The target is an ASCH domain-containing protein from Levilactobacillus.

Target sequence (residues cited without a prefix): MTTTQMKLAADQFDLMAAGTKTIEIRLHDPKRQAIQVGDTIRFVNLANASQVLDKPVRGYRLFPTFAALYQAYSPVSVGSQPTDSVAQMVQATYTIYTPEQERRWGVMAIEV

Starting antibody Fv (heavy chain H: and light chain L:, each numbered sequentially): VH: QITLKESGPTLVKPTQTLTLTCTVSGFSLTSHDVHWIRQPPGKALEWLGVIWKEGSKDYNAAFMSRLTITKDNSKNQVVLTMNNMDPVDTATYYCARYSLAYDGFDYWGQGTLVTVSS VL: DIQMTQSPSSLSASVGDRVTITCKASQDISSELAWYQQKPGKAPKLLIYDATTRYTGVPDRFSGSGYGTDFTFTISSLQPEDIATYFCQQDNLPPTTFGQGTKLEIK

The predicted pose of the binder on its target:
């Protein structure tokens, strides 16, 4: 049982605190590869470091692409708008990550 | 292509107000935070402050009494205003994009040298 | 504020040499450390994030290690184009802070 610290943008932090967002999406890079079911993730509000939210890792799923991940979860569960399409969410994700990183690491849906 | 570019005066006199504009391209100011960071000649980088994608701001306590950061999302511009400039504020000023994917600054402007002297 | 102390402050090495730079944080920052390369007159470029992971497009000769307070940046075989100043940065606790830098020169 370990605690891993991860930052969330303020809007995503608020959605997770409200219980609306239950899925956090990251590359399956070395830091995320260490996460196990039953671990705690300490989410820190990027815009207010005094605000933290501890969530248990209930499960995770690995996907080869962000598109495949977004097809498996509702937009609301991943912190998107109900009307966001998979294409819109993938396009937005590629402003953060590159297709090369996606191919290199794969994608992790962390269920909290 | 993601770019940031700082523009504004390169010479200001002591006590004057500095205004610098960061113009961004290739990403939306509603999707990423933009920070201001400066580097005095021959010294370490100093973080000045941030305007978050949601529009709120945070400033380094050392500068907060004279520092204002604003943005216009539709113009892709982030504006730094620093009052009461002093010769010790001579530095290269950068704007940089923060990435949560990396917990770091993945794109920087080329910087603009601002000299404060009479 | 978290202070980041780099050593050495300057370093001279030959092409092909292994180069090691250290960074020490004044308190535990877990893995929340990045390494940047800054060539004269240019903005910093991100090389390593999360202490150990190479940023996209960064050559394999660059690596990072460490956790907690003690971090190491390594160039496994120095190339002529690696002449630069190298900085660490912590992002564990605001304000984000940077090391003083290590100026790397070729003999």

However plausible they seem, the structures and binding effects described here are computed predictions, not measurements.

In the starting design, H:Lys53 forms a salt bridge with Asp11 and H:Ala101 rests against Tyr97. What happens on changing H:lysine 53 to arginine and H:alanine 101 to lysine?

Result: The mutant is predicted to bind far worse, and no reliable complex emerges. Arginine keeps the positive charge, so the long lysine replacing a small alanine is the likelier cause.

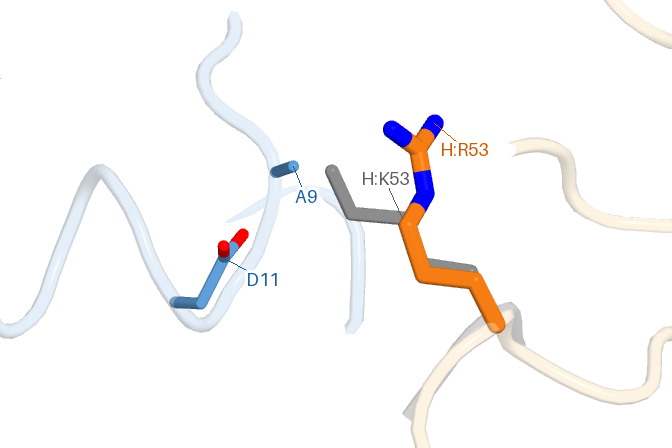
H:lysine 53 to arginine is overlaid on the earlier pose near Ala9 and Asp11, with the old side chain gray, the new one orange and target residues blue. Here and below, any dashes link polar atoms that lie close in one sampled model; the discussion ignores those that don't recur across predictions.

H:Trp52 in CDR-H2 covers Leu46 and Ala47, while L:Asp50 pairs with Lys31. What follows from changing H:tryptophan 52 to leucine and L:aspartate 50 to glutamate?

Result: The pair is computed to be highly unfavorable, leaving the binding geometry uncertain. Leucine offers less surface, and glutamate may overshoot the salt bridge.

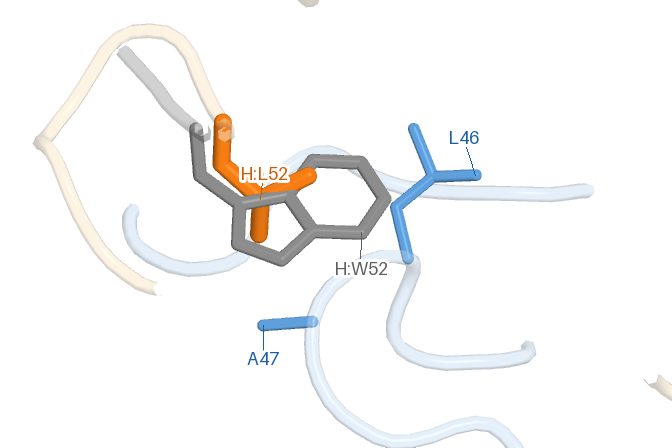
H:tryptophan 52 to leucine is shown beside Leu46 and Ala47.

H:Arg97 in CDR-H3 hydrogen-bonds to the backbone of Thr95. How does H:arginine 97 to asparagine fare?

Result: It is predicted to diminish binding. The new contacts cannot be assigned, but asparagine is probably too short to reach that backbone.

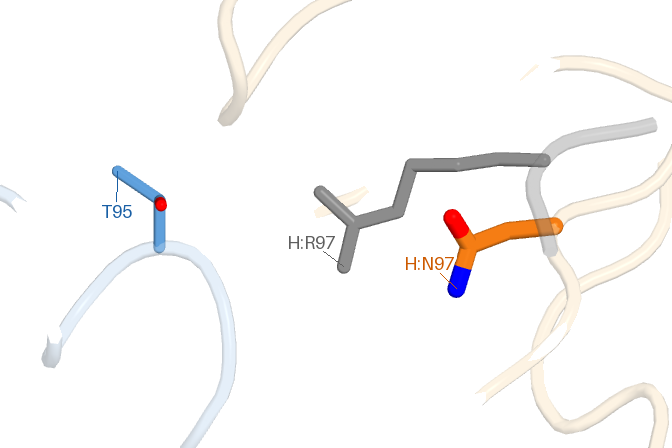
H:arginine 97 to asparagine is shown with Thr95.

What if we change H:tryptophan 52 to phenylalanine, over Leu46 and Ala47, and H:alanine 101 to lysine, against Tyr97?

Result: These substitutions are predicted to destabilize the complex greatly, and give no dependable structure. H:Lys101 is again suspect, although the smaller ring may contribute.

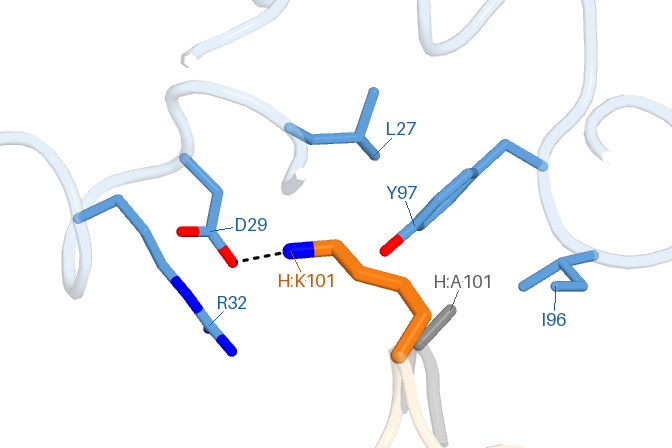
H:alanine 101 to lysine appears among Leu27, Asp29, Arg32, Ile96 and Tyr97.

L:Pro94 in CDR-L3 lies against Ala49. What does L:proline 94 to threonine do?

Result: The mutant is predicted to bind worse, with its placement unresolved. Proline's rigid ring may help hold this loop in shape.

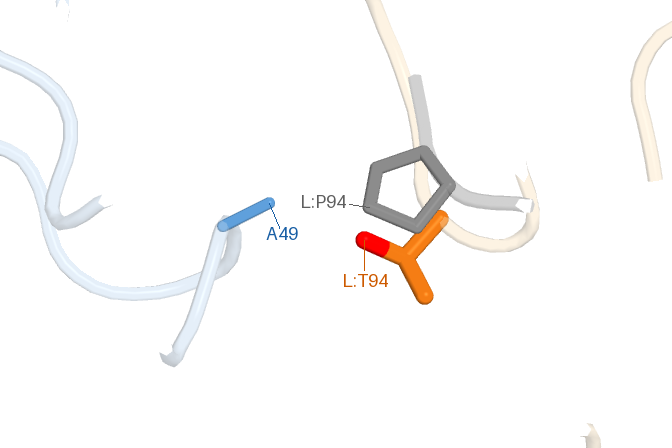
L:proline 94 to threonine is shown beside Ala49.

H:His32 touches Thr95 and hydrogen-bonds to its backbone, H:Tyr98 meets Leu46, and L:Thr53 meets Pro30. What comes of changing H:histidine 32 to tyrosine, H:tyrosine 98 to leucine and L:threonine 53 to serine?

Result: Together they are predicted to diminish binding sharply. Without a trustworthy structure, lost packing from the two smaller side chains is only a possible explanation.

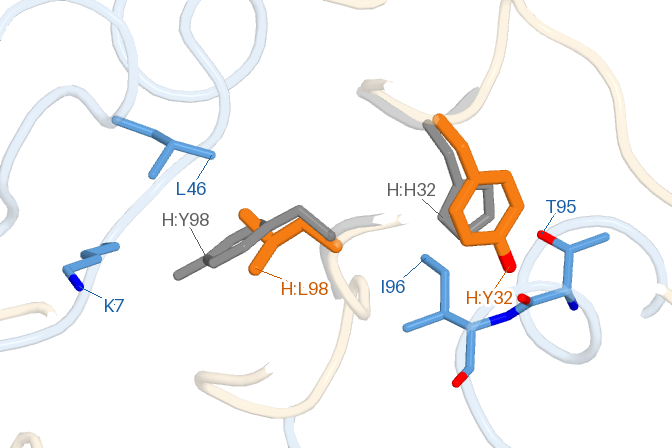
H:histidine 32 to tyrosine and H:tyrosine 98 to leucine are overlaid on the earlier pose near Lys7, Leu46, Thr95 and Ile96.

While H:His32 engages Thr95, L:Ser31 grazes Lys31 and the framework residue L:Tyr49 brushes Asp29 and Trp105. What about H:histidine 32 to tyrosine, L:serine 31 to arginine and L:tyrosine 49 to arginine?

Result: The combination is computed to be very unfavorable and yields no credible arrangement. Added positive charge near Lys31 may repel the target.

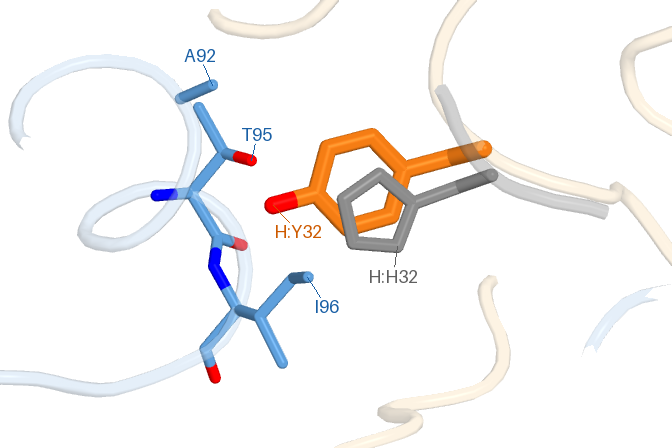
H:histidine 32 to tyrosine is overlaid on the earlier pose near Ala92, Thr95 and Ile96.

H:Lys53 pairs with Asp11, H:Asp103 just reaches Lys7, and L:Asp50 pairs with Lys31. What is the effect of H:lysine 53 to asparagine, H:aspartate 103 to tyrosine and L:aspartate 50 to glutamine?

Result: This mutant is predicted to bind much worse, and its contacts are uncertain. Removing charges that complement the target is a plausible reason, as is crowding by tyrosine.

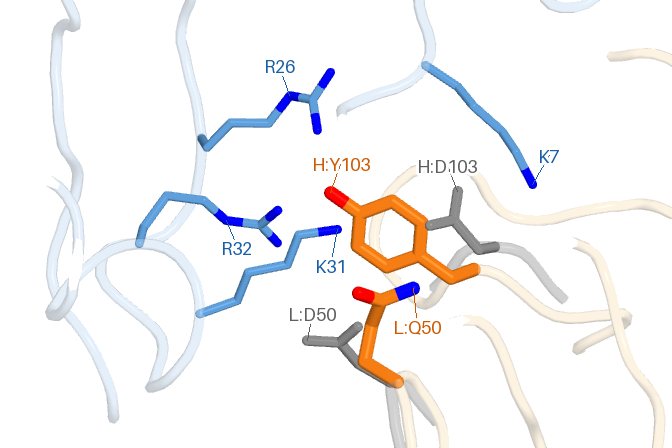
H:aspartate 103 to tyrosine and L:aspartate 50 to glutamine are overlaid on the earlier pose near Lys7, Arg26, Lys31 and Arg32.

L:Asp91 in CDR-L3 holds Lys7 through a salt bridge and a backbone hydrogen bond. How does L:aspartate 91 to isoleucine fare?

Result: It is predicted to boost binding, and this mutant becomes the current lead. The salt bridge goes, but the backbone bond survives and H:Asp103 settles against Lys7. Elsewhere, H:His32 loosens from Thr95 and L:Asp50 approaches the like-charged Asp29. With L:Glu32 and H:Asp103 nearby, Lys7 may not need another acid, though the contacts do not fully explain the gain.

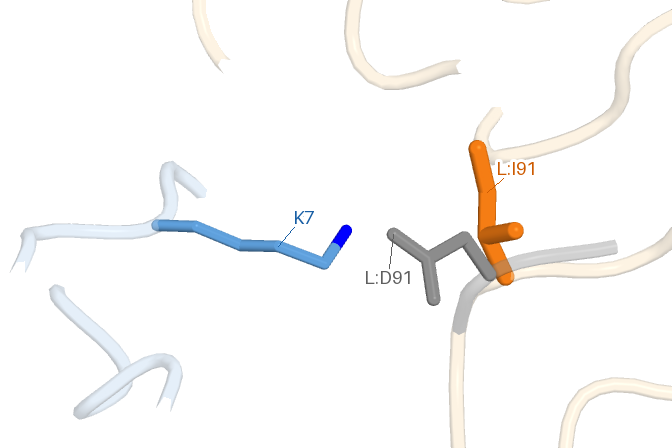
L:aspartate 91 to isoleucine is shown with Lys7.

H:Trp52 and H:Tyr98 both contact Leu46, and H:Glu54 skims Ala10. How does the current lead respond to H:tryptophan 52 to phenylalanine, H:glutamate 54 to aspartate and H:tyrosine 98 to leucine?

Result: The set is predicted to destabilize the complex severely, with no clear docking. Shrinking both aromatic residues probably leaves Leu46 poorly covered.

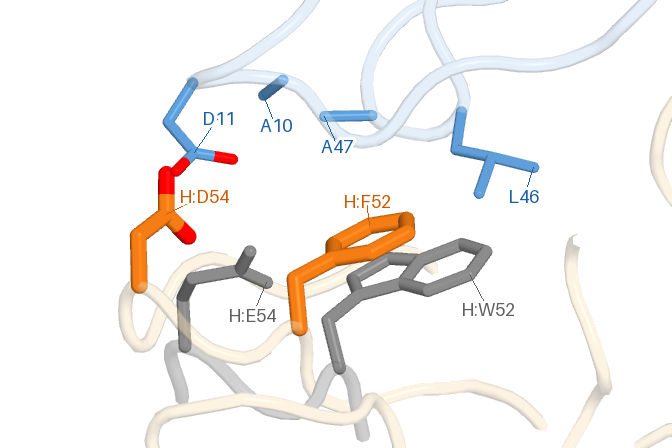
H:tryptophan 52 to phenylalanine and H:glutamate 54 to aspartate appear with Ala10, Asp11, Leu46 and Ala47.

H:Ser31 grazes Thr95, H:Trp52 covers Leu46 and Ala47, and H:Ala101 now sits against Ile96 and Tyr97. What follows from H:serine 31 to tyrosine, H:tryptophan 52 to phenylalanine and H:alanine 101 to leucine?

Result: The mutant is predicted to bind far worse and cannot be placed reliably. H:Ala101 may have no room for even an uncharged larger replacement, but that substitution is not isolated.

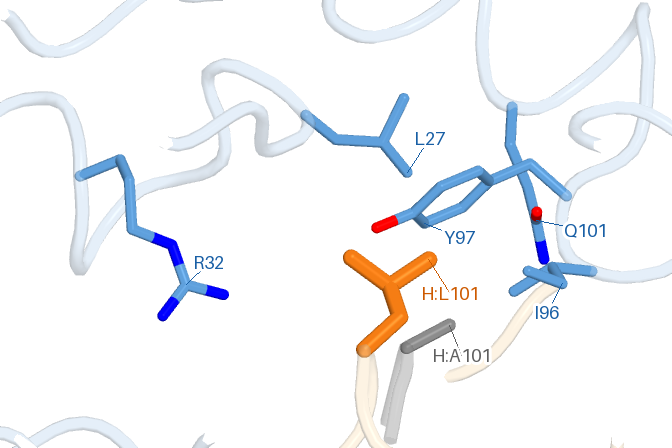
H:alanine 101 to leucine appears among Leu27, Arg32, Ile96, Tyr97 and Gln101.

H:Tyr102 lies against Gln101 and hydrogen-bonds to it, while L:Thr53 contacts Pro30. What happens with H:tyrosine 102 to threonine and L:threonine 53 to glutamate?

Result: The change is computed to be unfavorable. L:Glu53 still meets Pro30 and L:Asp50 is no longer close to Asp29, but H:Thr102 makes no lasting target contact. Losing Gln101 is the likely cost.

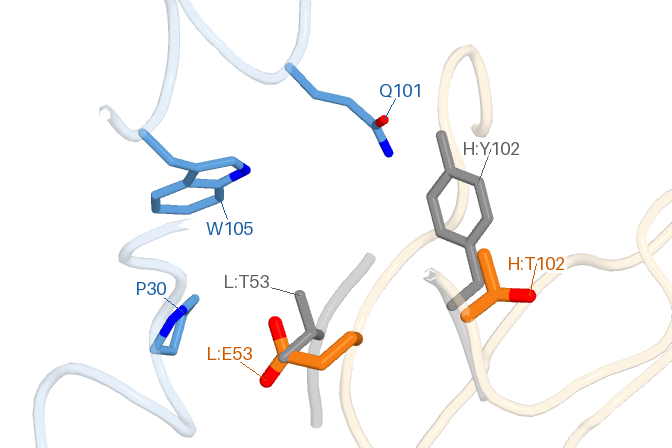
L:threonine 53 to glutamate and H:tyrosine 102 to threonine appear with Pro30, Gln101 and Trp105.

H:Tyr98 in CDR-H3 leans on Leu46. What does H:tyrosine 98 to proline do?

Result: This substitution alone is predicted to diminish binding greatly, leaving no convincing complex. Proline removes the aromatic ring and a backbone hydrogen-bond donor, and may distort the loop.

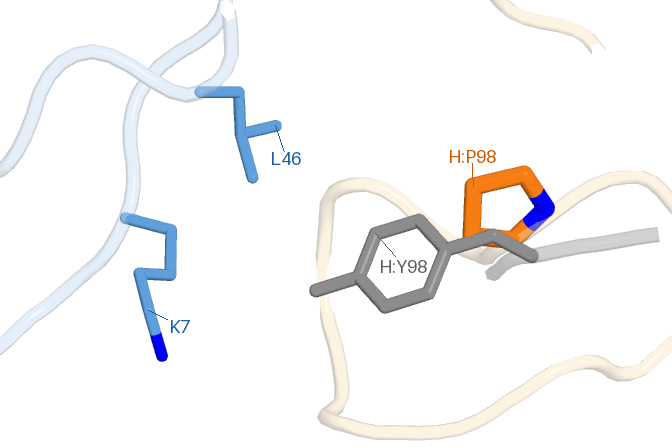
H:tyrosine 98 to proline is shown with Lys7 and Leu46.

What if the residue against Ile96 and Tyr97 changes by itself, H:alanine 101 to glutamate?

Result: Glutamate is computed to be strongly unfavorable, with its contacts unresolved. Given the mutants carrying lysine or leucine here, limited space is the simplest shared explanation.

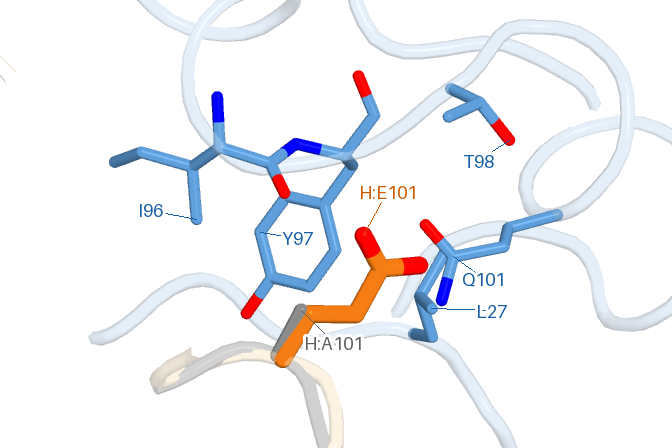
H:alanine 101 to glutamate is overlaid on the earlier pose among Leu27, Ile96, Tyr97, Thr98 and Gln101.

H:Ser31 and L:Ser31 lightly touch Thr95 and Lys31, respectively, and H:Trp52 spans Leu46 and Ala47. What comes of H:serine 31 to threonine, H:tryptophan 52 to tyrosine and L:serine 31 to aspartate?

Result: They are predicted to stabilize the complex, and all three enter the current lead. H:Thr31 fits against Thr95 and L:Asp31 forms a salt bridge with Lys31, while H:Tyr52 keeps only Ala47. The new contacts plausibly outweigh the loss at Leu46.

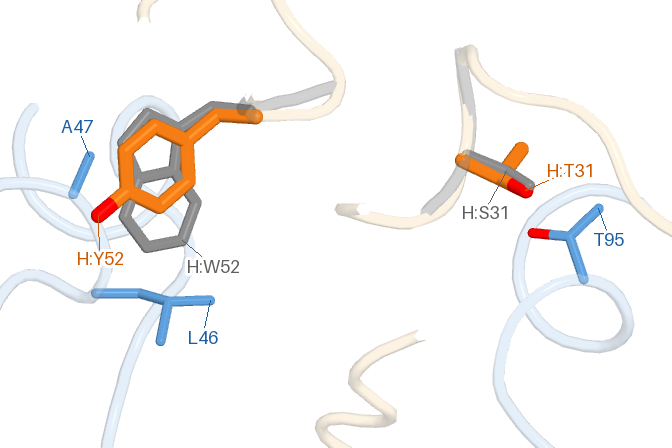
H:tryptophan 52 to tyrosine and H:serine 31 to threonine appear with Leu46, Ala47 and Thr95.

H:Tyr52 rests on Ala47, and L:Thr96 in CDR-L3 has no consistent target partner. What is the effect of H:tyrosine 52 to tryptophan and L:threonine 96 to tyrosine?

Result: The mutant is predicted to bind better and becomes the current lead. H:Trp52 covers Leu46 and Ala47 again, L:Tyr96 brushes Leu46, and H:Glu54 closes on Ala10. H:Thr31 loses its packing with Thr95, L:Pro94 its packing with Ala49, and L:Thr56 its hydrogen bond to Glu100. Fuller burial of Leu46 may more than compensate.

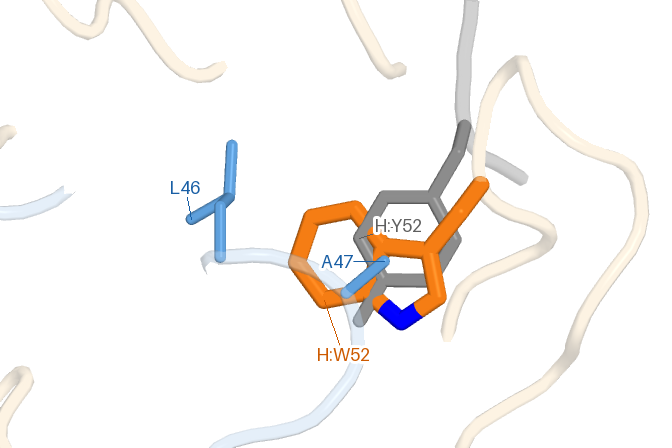
H:tyrosine 52 to tryptophan is shown beside Leu46 and Ala47.

H:His32 now only skims Thr95, while H:Trp52 and H:Tyr98 share Leu46. What about H:histidine 32 to tyrosine, H:tryptophan 52 to phenylalanine and H:tyrosine 98 to phenylalanine?

Result: This combination is predicted to bind worse. Both phenylalanines keep the old partners, and H:Tyr32 presses on Thr95 and hydrogen-bonds to the backbones of Thr95 and Ile96. However, H:Glu54 leaves Ala10 and H:Asp103 loses a salt bridge with Lys7, suggesting that local gains come at a cost elsewhere.

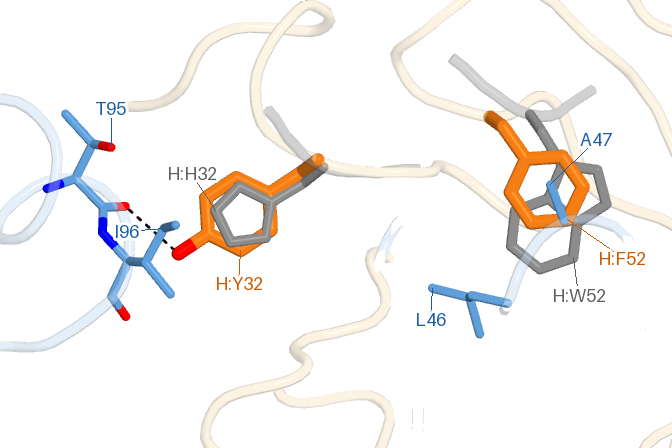
H:tryptophan 52 to phenylalanine and H:histidine 32 to tyrosine appear with Leu46, Ala47, Thr95 and Ile96.

H:Asp58 in CDR-H2 makes glancing contact with Ala47. How does H:aspartate 58 to serine fare?

Result: It is computed to be roughly neutral, so the current lead stands. Serine touches Ala47 just as lightly, suggesting that this position contributes little.

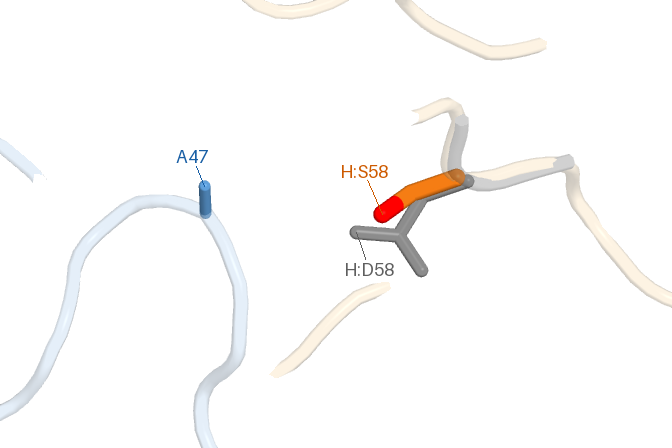
H:aspartate 58 to serine is shown beside Ala47.

The best design overall differs from the start by H:Thr31, L:Asp31, L:Ile91 and L:Tyr96, and is predicted to bind far better: VH: QITLKESGPTLVKPTQTLTLTCTVSGFSLTTHDVHWIRQPPGKALEWLGVIWKEGSKDYNAAFMSRLTITKDNSKNQVVLTMNNMDPVDTATYYCARYSLAYDGFDYWGQGTLVTVSS VL: DIQMTQSPSSLSASVGDRVTITCKASQDISDELAWYQQKPGKAPKLLIYDATTRYTGVPDRFSGSGYGTDFTFTISSLQPEDIATYFCQQINLPPYTFGQGTKLEIK

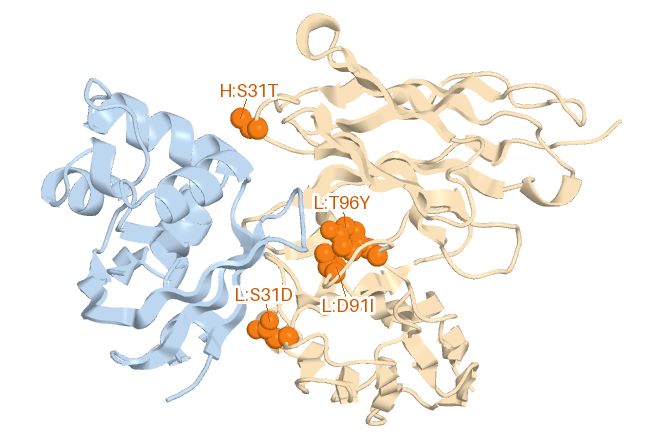
The whole final complex shows the target in pale blue and the binder in pale orange, with side chains that differ from the start as orange spheres.

The predictions favor aromatic cover for the target's Leu46 and Ala47 loop, supplied by H:Trp52 and H:Tyr98 with L:Tyr96 at the edge. They also favor acids facing its basic residues: L:Glu32 and H:Asp103 at Lys7, L:Asp31 at Lys31, and L:Asp50 at Lys31 and Arg32. Yet not every salt bridge helps, since nonpolar L:Ile91, which keeps the backbone bond to Lys7, is preferred to aspartate.

Small H:Ala101 suits Ile96 and Tyr97, H:Tyr102 supplies the reach and hydrogen bond for Gln101, and H:Arg97 and L:Pro94 appear worth keeping. The predictions argue against bulk or charge in place of H:Ala101, proline in place of H:Tyr98 and, less certainly, smaller side chains around Leu46 or positive charge near Lys31.